Student: The target is a green-plant alpha-1,4 glucan phosphorylase, with this sequence: MKSIWVGIKCGTLLATGSRAYAADPDLQQEWMMVKKVNKMRLAECIEAMSGVKVSLDAMFDVHTKRIHEYKRQLLNILGIIHRYDCIENVEKSQWRKVVPHVCIIGGKAAPGYEIAKKIIKLCHAVAEKINSDTDVGDLLKLVFIPDYNVSVAELVIPGADLSQHISKLCSI

The starting minibinder is: SKEEDLEFAREILEVIKEGAESFGEGDLERVRAFKSFVRRVASFDSGEFSEIEEILEEIYRKAFFS

The predicted pose of the binder on its target:
């Protein structure tokens, strides 16, 4: 198995010349292994911080934007609720078509910023409901990271799959 | 408590309402999902839930007339 140091180097190399390396099957396999390791490290951190067990096969959808962009944060949380509602309303025979998601929200409310506190409170309420729903299982998890600092970002960024939009679940 | 849950739901809806003039259909689907979520996780009586529905109607009106 290639070390994590090789994975960090490959990640940097891919960022600077990815088109040339994307056709190499051996490099693609190494990249996928590194991503899996990075997701495993993030999943371990999530479980340690929140008690939530997440599947490495899920899309890790990260939203760590500044909390003062509260309209965007709130709409993201509403989109997660929408995905939850869609999963519950889809026939269970269709659940294998649902791409599992771990939605990760990180941020810090400035002291005295009441609307950000309300949005964080909503996030916790939604997470409690979704994560305790055994019928939904690994199809959807919501995790809030309350102290998103540099050390946490160093785990989150390499483990993130990114780019998945939640609003289109019912159009599967 | 139910009173705290009702006040919280109203507070969230007021924040949603502040942005409603810019809502598209996808945003309205998200608002409908919030209504359904509140109904599932809270045991509001018909009077309590009608207060929530009043704010929802205001949200829909702002989105429609935007």
């Amino acid at each position: 198995m290639k070390s994590i140091w090789v994975g960090i180097k490959c990640g940097t190399l891919l960022a600077t010349g990815s088109r040339a390396y994307a056709a190499d099957p051996d490099l693609q396999q190494e990249w996928m292994m590194v991503k899996k390791v990075n997701k495993m490290r993030l999943a371990e951190c999530i479980e340690a911080m929140s008690g939530v067990k997440v599947s490495l096969d899920a899309m890790f959808d990260v939203h760590t934007k500044r909390i003062h962009e509260y309209k965007r944060q709130l709409l993201n949380i509403l989109g997660i609720i929408h995905r939850y509602d869609c999963i519950e309303n889809v026939e269970k025979s269709q659940w294998r078509k649902v791409v599992p998601h771990v939605c990760i929200i990180g941020g810090k409310a400035a002291p005295g910023y009441e609307i950000a506190k309300k949005i964080i409170k909503l996030c916790h309420a939604v997470a409690e409901k979704i994560n305790s729903d055994t019928d939904v299982g690994d199809l959807l998890k919501l995790v809030f990271i309350p102290d998103y600092n540099v050390s946490v970002a160093e785990l989150v960024i390499p483990g993130a799959d990114l780019s998945q939009h939640i609003s289109k679940l019912c159009s599967i | 408590s139910k009173e705290e849950d009702l006040e919280f739901a109203r507070e969230i809806l007021e924040v949603i309402k502040e942005g409603a003039e810019s809502f598209g259909e996808g945003d309205l689907e998200r608002v409908r999902a919030f209504k359904s979520f509140v109904r599932r996780v809270a045991s509001f009586d018909s009077g309590e839930f009608s207060e929530i529905e009043e704010i929802l109607e205001e949200i829909y009106r702002k989105a429609f007339f935007s």

None of these binders has been made or tested, so every structure and binding effect here is a prediction.

What happens with R to M at binder position 30?

Tutor: R30, in the binder's second helix, rests against the target's L78 and G79. The change is a large predicted loss. Methionine keeps those contacts and adds H82, so lost contacts don't explain it; arginine's charged tip may matter.

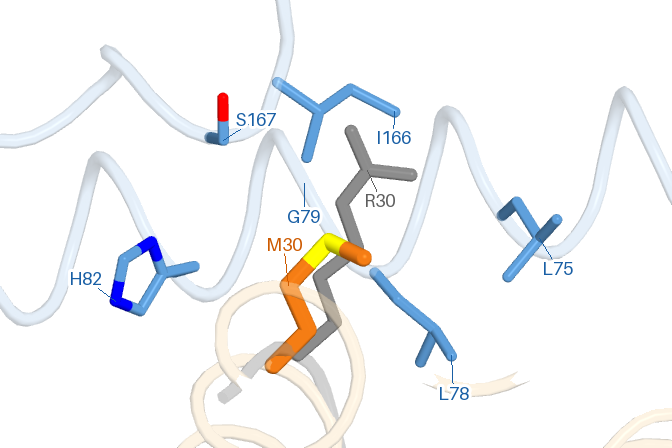
R to M at position 30 near the target's L78, G79 and H82, with the old side chain gray, the new one orange and target residues blue. Each close-up shows one of several predicted models, with close polar atoms joined by dashes; only those that persist from model to model count as bonds in the text.

Student: And R to Y at position 30?

Tutor: Replacing that same arginine over L78 and G79 gives a far poorer predicted binder. Tyrosine touches both, plus the target's H82, but a bulky ring apparently cannot substitute for a flexible, positive side chain.

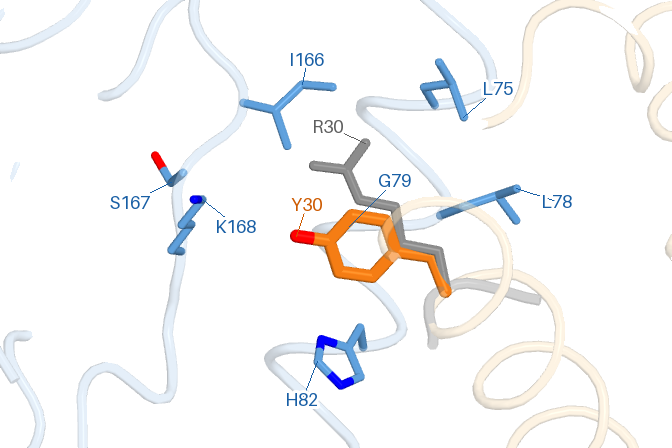
R to Y at position 30, beside the target's L78, G79 and H82.

Student: What about E to R at position 29, R to P at 30 and S to R at 36 together?

Tutor: Besides R30's contacts, E29 grazes the target's H82, and S36 its D85. The combination is predicted to be very harmful, and the binder has no dependable placement. Proline could disturb the helix, though the three effects cannot be separated.

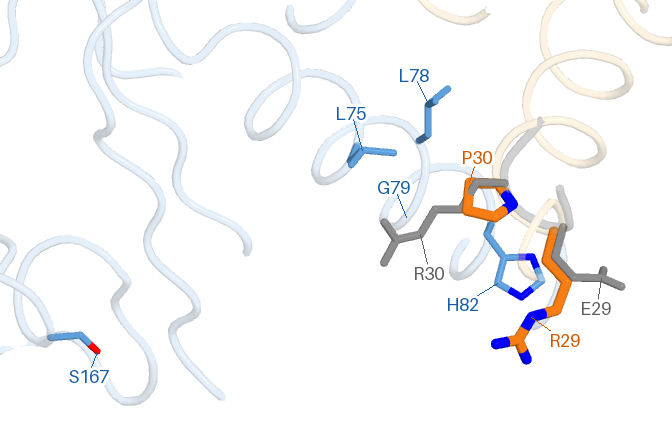
R to P at position 30 and E to R at 29, near the target's L78, G79 and H82.

Student: How does R to S at position 30 fare?

Tutor: Giving up arginine's hold on L78 and G79 again brings a large predicted loss. Serine touches only L78. It may be too short, but since longer replacements also suffer, the missing charged tip is a likelier common cause.

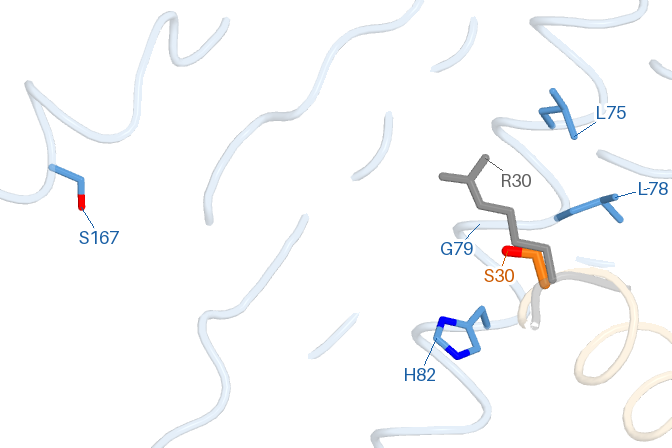
R to S at position 30, with the target's L75, L78, G79 and H82.

Student: And F to L at position 34?

Tutor: F34, also in the second helix, leans on the target's L78. This variant is a much poorer predicted binder, with no reliable bound arrangement. Leucine is hydrophobic too, so the ring's size and shape probably count.

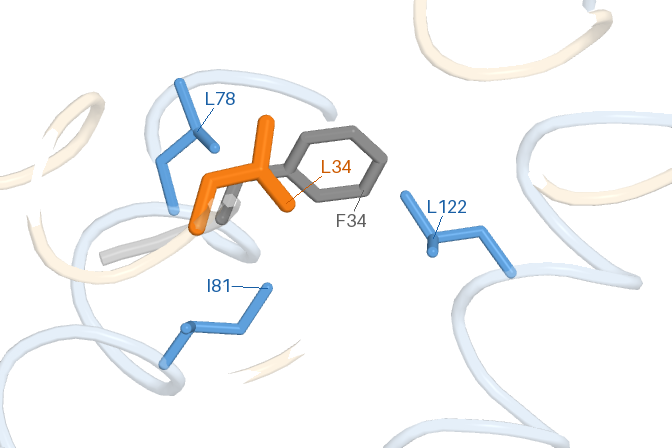
F to L at position 34, near the target's L78, I81 and L122.

Student: What does I to P at position 16 do?

Tutor: I16, in the first helix, meets the target's L74 and L78. The predicted loss is large, and the binder's position becomes uncertain. Proline lacks the backbone hydrogen a helix needs, so it probably distorts the helix while removing a good hydrophobic contact.

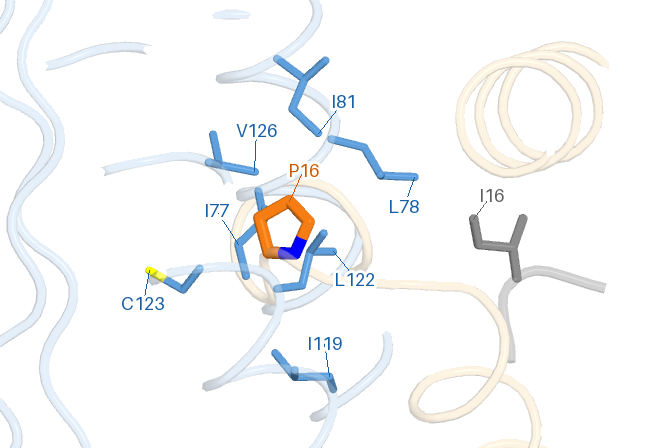
I to P at position 16, with the variant overlaid on the earlier design's pose near the target's L78, I81 and L122.

Student: How about E to Q at position 11?

Tutor: E11, in the first helix, lies against the target's K118. The change is predicted to be harmless, with no real gain. Glutamine keeps the contact, suggesting that the negative charge is dispensable. The starting design remains the template.

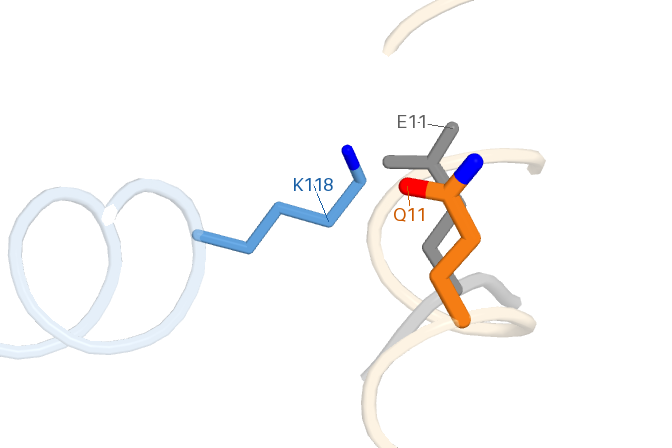
E to Q at position 11, beside the target's K118.

Student: And A to S at position 33?

Tutor: A33, in the second helix, sits against the target's I81 and H82. Serine makes a better predicted binder, which becomes the template. It keeps those contacts and hydrogen-bonds to H82 and D85, so a small hydroxyl seems to suit this polar edge. Elsewhere, the binder's F23 now meets the target's L75, R30 meets H82, and F37 meets Y84.

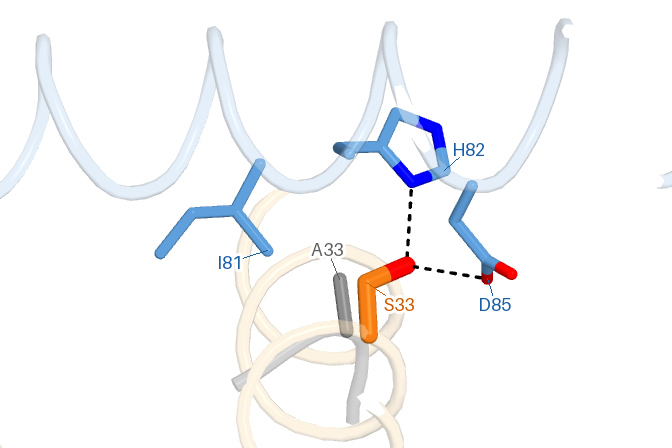
A to S at position 33, with the target's I81, H82 and D85.

Student: What about G to E at position 26?

Tutor: G26, in the second helix, has no lasting contact with the target. The prediction is essentially unchanged. Glutamate finds no partner either, which probably explains it, and the template keeps glycine.

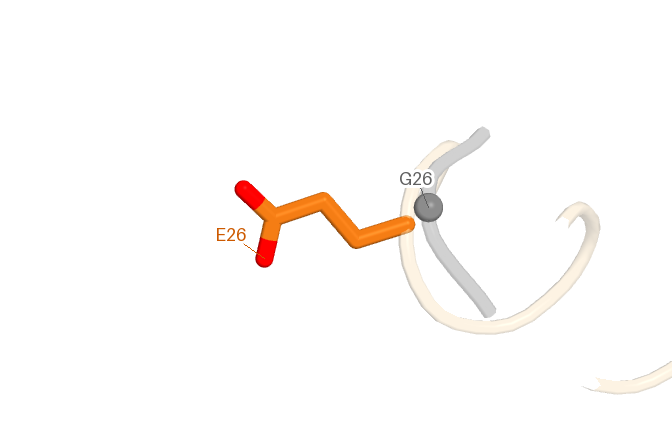
G to E at position 26, with no target residue near enough to draw.

Student: Suppose we combine E to D at position 18, D to E at 27 and S to R at 36?

Tutor: In the template, E18 on the first helix forms a salt bridge with the target's K71, while D27 and S36 on the second make no consistent contact. The set is a predicted gain, and all three changes are carried forward. D18 only brushes K71, but E27 reaches the target's L75, R36 forms a salt bridge with D85, and the binder's R30 now hydrogen-bonds to the L75 backbone. These additions may outweigh the lost bridge, though no single change can take the credit.

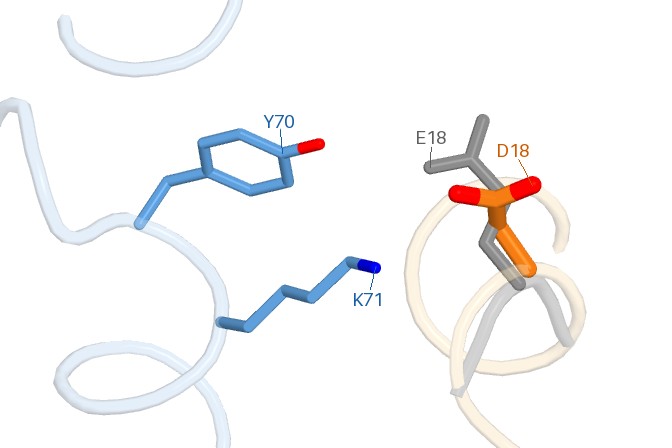
E to D at position 18, near the target's Y70 and K71.

Student: And F to M at position 8, S to L at 33 and F to L at 37?

Tutor: F8, in the first helix, lies across the target's K118, K121 and L122. S33 has its hydrogen bonds to H82 and D85, and F37, in the second helix, covers I81, Y84, V126 and K129. The result is a far poorer predicted binder without a trustworthy docking position. Losing both rings and the hydroxyl plausibly undermines both helices' grip, but the individual costs are unknown.

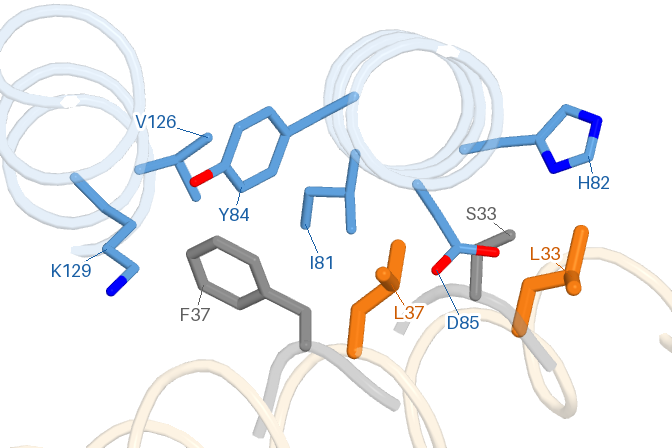
F to L at position 37 and S to L at 33, near the target's I81, H82, Y84, D85 and V126.

Student: What about R to P at position 30 alone?

Tutor: Here R30 hydrogen-bonds to the target's L75 backbone and touches L78, G79 and H82. Proline is predicted to be very harmful. It retains L78 and H82 but loses G79 and the hydrogen bond. Like the other replacements, it lacks arginine's charged tip, and it may also strain the helix.

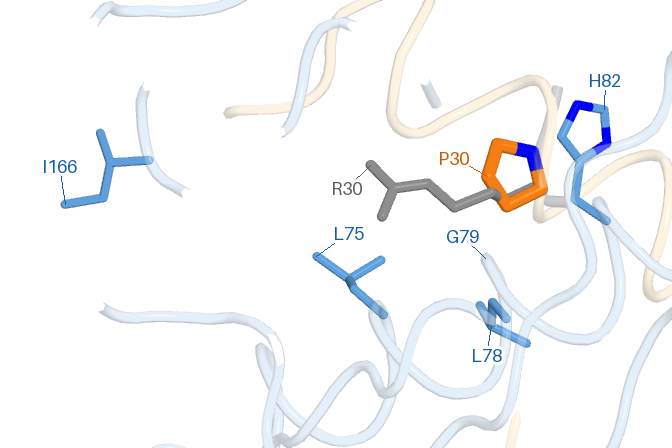
R to P at position 30, with the target's L75, L78, G79 and H82.

Student: How does V to T at position 41 do?

Tutor: V41, in the second helix, touches the target's K129. There is neither a predicted gain nor a loss, so valine stays. Threonine keeps the contact, probably because it has nearly the same branched shape.

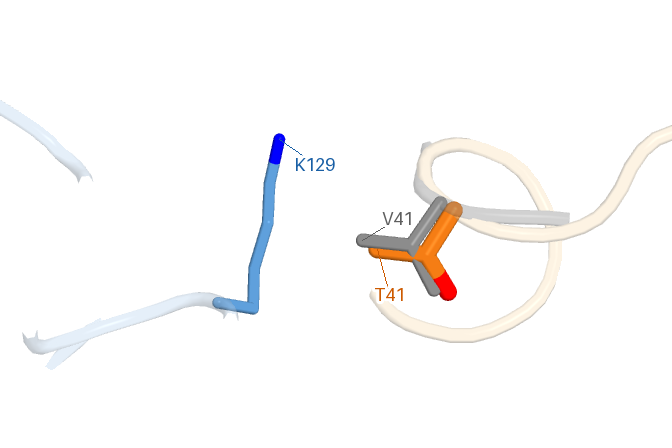
V to T at position 41, beside the target's K129.

Student: And E to D at position 11?

Tutor: In the current template, E11 both lies against the target's K118 and forms a salt bridge with it. Shortening it is predicted to be harmless, but E11 stays. Aspartate preserves both interactions, perhaps because the flexible lysine can adjust.

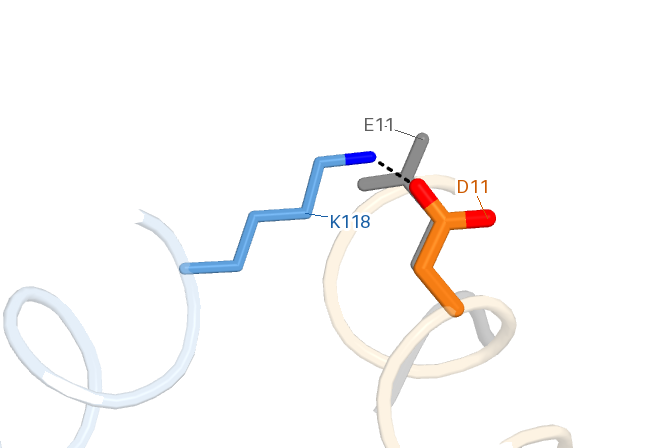
E to D at position 11, next to the target's K118.

Student: What about F to W at position 34?

Tutor: F34 now contacts the target's L78 and I81. Tryptophan brings a large predicted loss. It keeps L78 but loses I81, suggesting that the larger ring fits badly and that being aromatic is not enough.

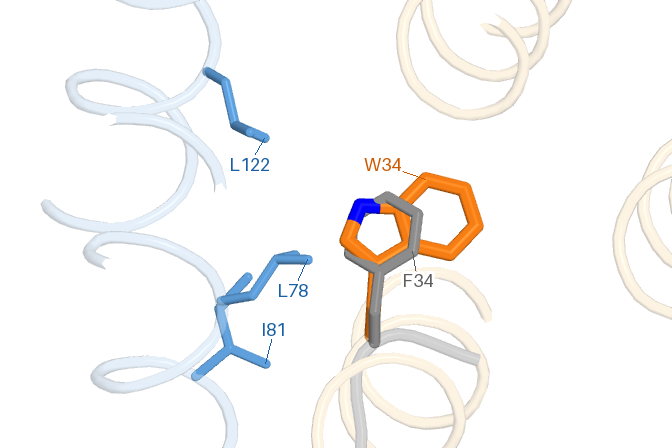
F to W at position 34, with the target's L78, I81 and L122.

Student: And D to Q at position 18?

Tutor: D18 makes only glancing contact with the target's K71. The variant is about as good a predicted binder as the template, which is retained. Glutamine also just skims K71, so neither residue seems to contribute much.

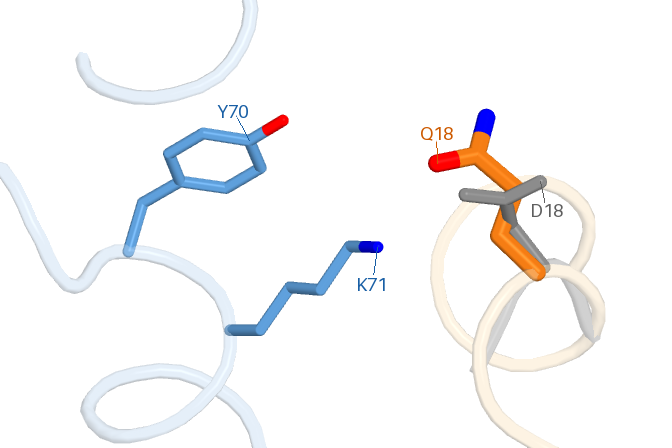
D to Q at position 18, near the target's Y70 and K71.

Student: What happens with F to V at position 34?

Tutor: Replacing the ring against the target's L78 and I81 is predicted to be very harmful, and no convincing complex emerges. With smaller and larger hydrophobic residues both faring badly, this space appears closely matched to phenylalanine.

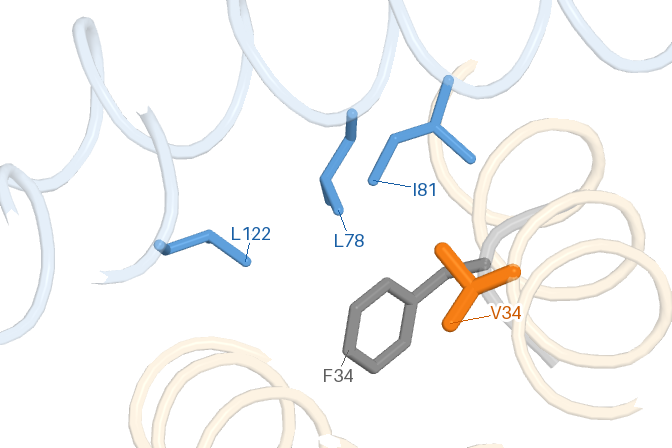
F to V at position 34, near the target's L78, I81 and L122.

Student: How about G to M at position 19?

Tutor: G19, in the first helix, makes no sustained contact with the target. The change is predicted to be helpful, and this variant becomes the template. Methionine reaches the target's K71, L74 and L75, probably covering hydrophobic surface that glycine leaves bare. It also generally favors a helix more than glycine does.

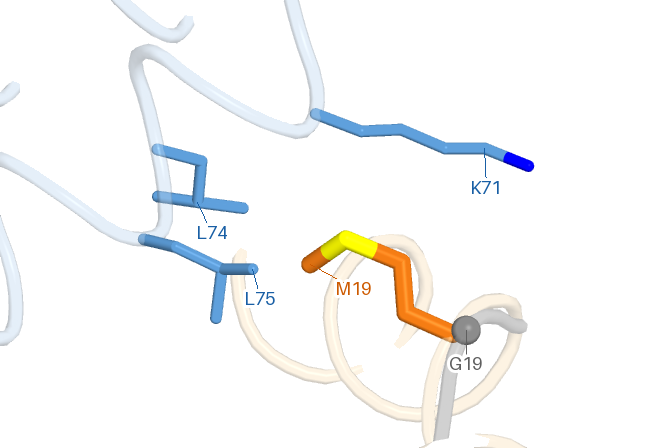
G to M at position 19, with the target's K71, L74 and L75.

Student: And E to Y at position 11?

Tutor: E11 still has its contact and salt bridge with the target's K118. Tyrosine makes little predicted difference, and the template stands. It loses the bridge but touches I115 and K118, while the binder's R40 gains contact with the target's Y84. With glutamine and aspartate also tolerated, position 11 seems permissive.

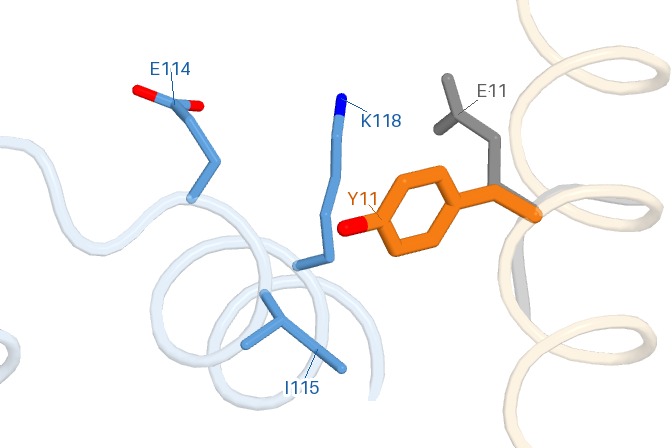
E to Y at position 11, beside the target's E114, I115 and K118.

Student: Which design is best overall?

Tutor: The current template, a far better predicted binder than the start, with a confidently modelled interface. It carries E to D at position 18, G to M at 19, D to E at 27, A to S at 33 and S to R at 36.

Its sequence is: SKEEDLEFAREILEVIKDMAESFGEGELERVRSFKRFVRRVASFDSGEFSEIEEILEEIYRKAFFS

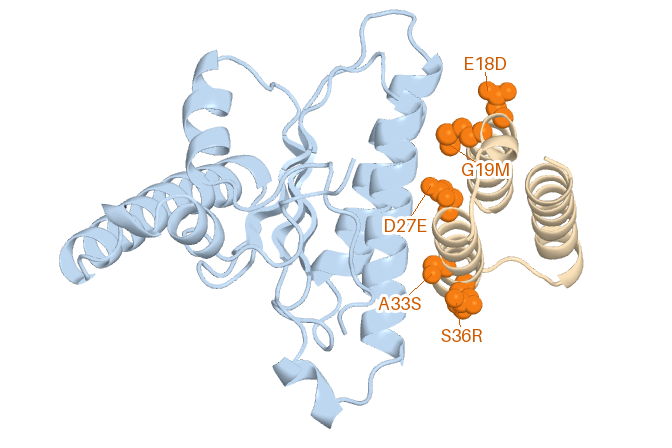
The whole final complex, with the target pale blue, the binder pale orange and side chains that differ from the start as orange spheres.

Student: So what does this target want from a binder?

Tutor: The predictions favor two intact helices laying hydrophobic side chains over the target's L74, L75, L78, I81 and L122. The first helix contributes F8, I12, V15, I16 and a long nonpolar residue such as methionine at 19, and the loop adds F23. The second needs phenylalanine at 34, with F37 alongside. F8 and F37 are changed only in combination, and I12, V15 and F23 not at all, so their case rests mainly on contacts.

Around that patch, the predictions favor arginine at binder position 30, reaching the target's L75 backbone, and a small hydroxyl at 33 for H82 and D85. The binder's R36 and R40 offer positive charges to the target's D85 and E88, though neither is assessed alone. Binder positions 11, 18, 26 and 41 show some latitude. The changes to avoid are replacing R30, shrinking or enlarging F34, putting proline in the contacting helices, and removing the rings at 8 and 37 together with the hydroxyl at 33.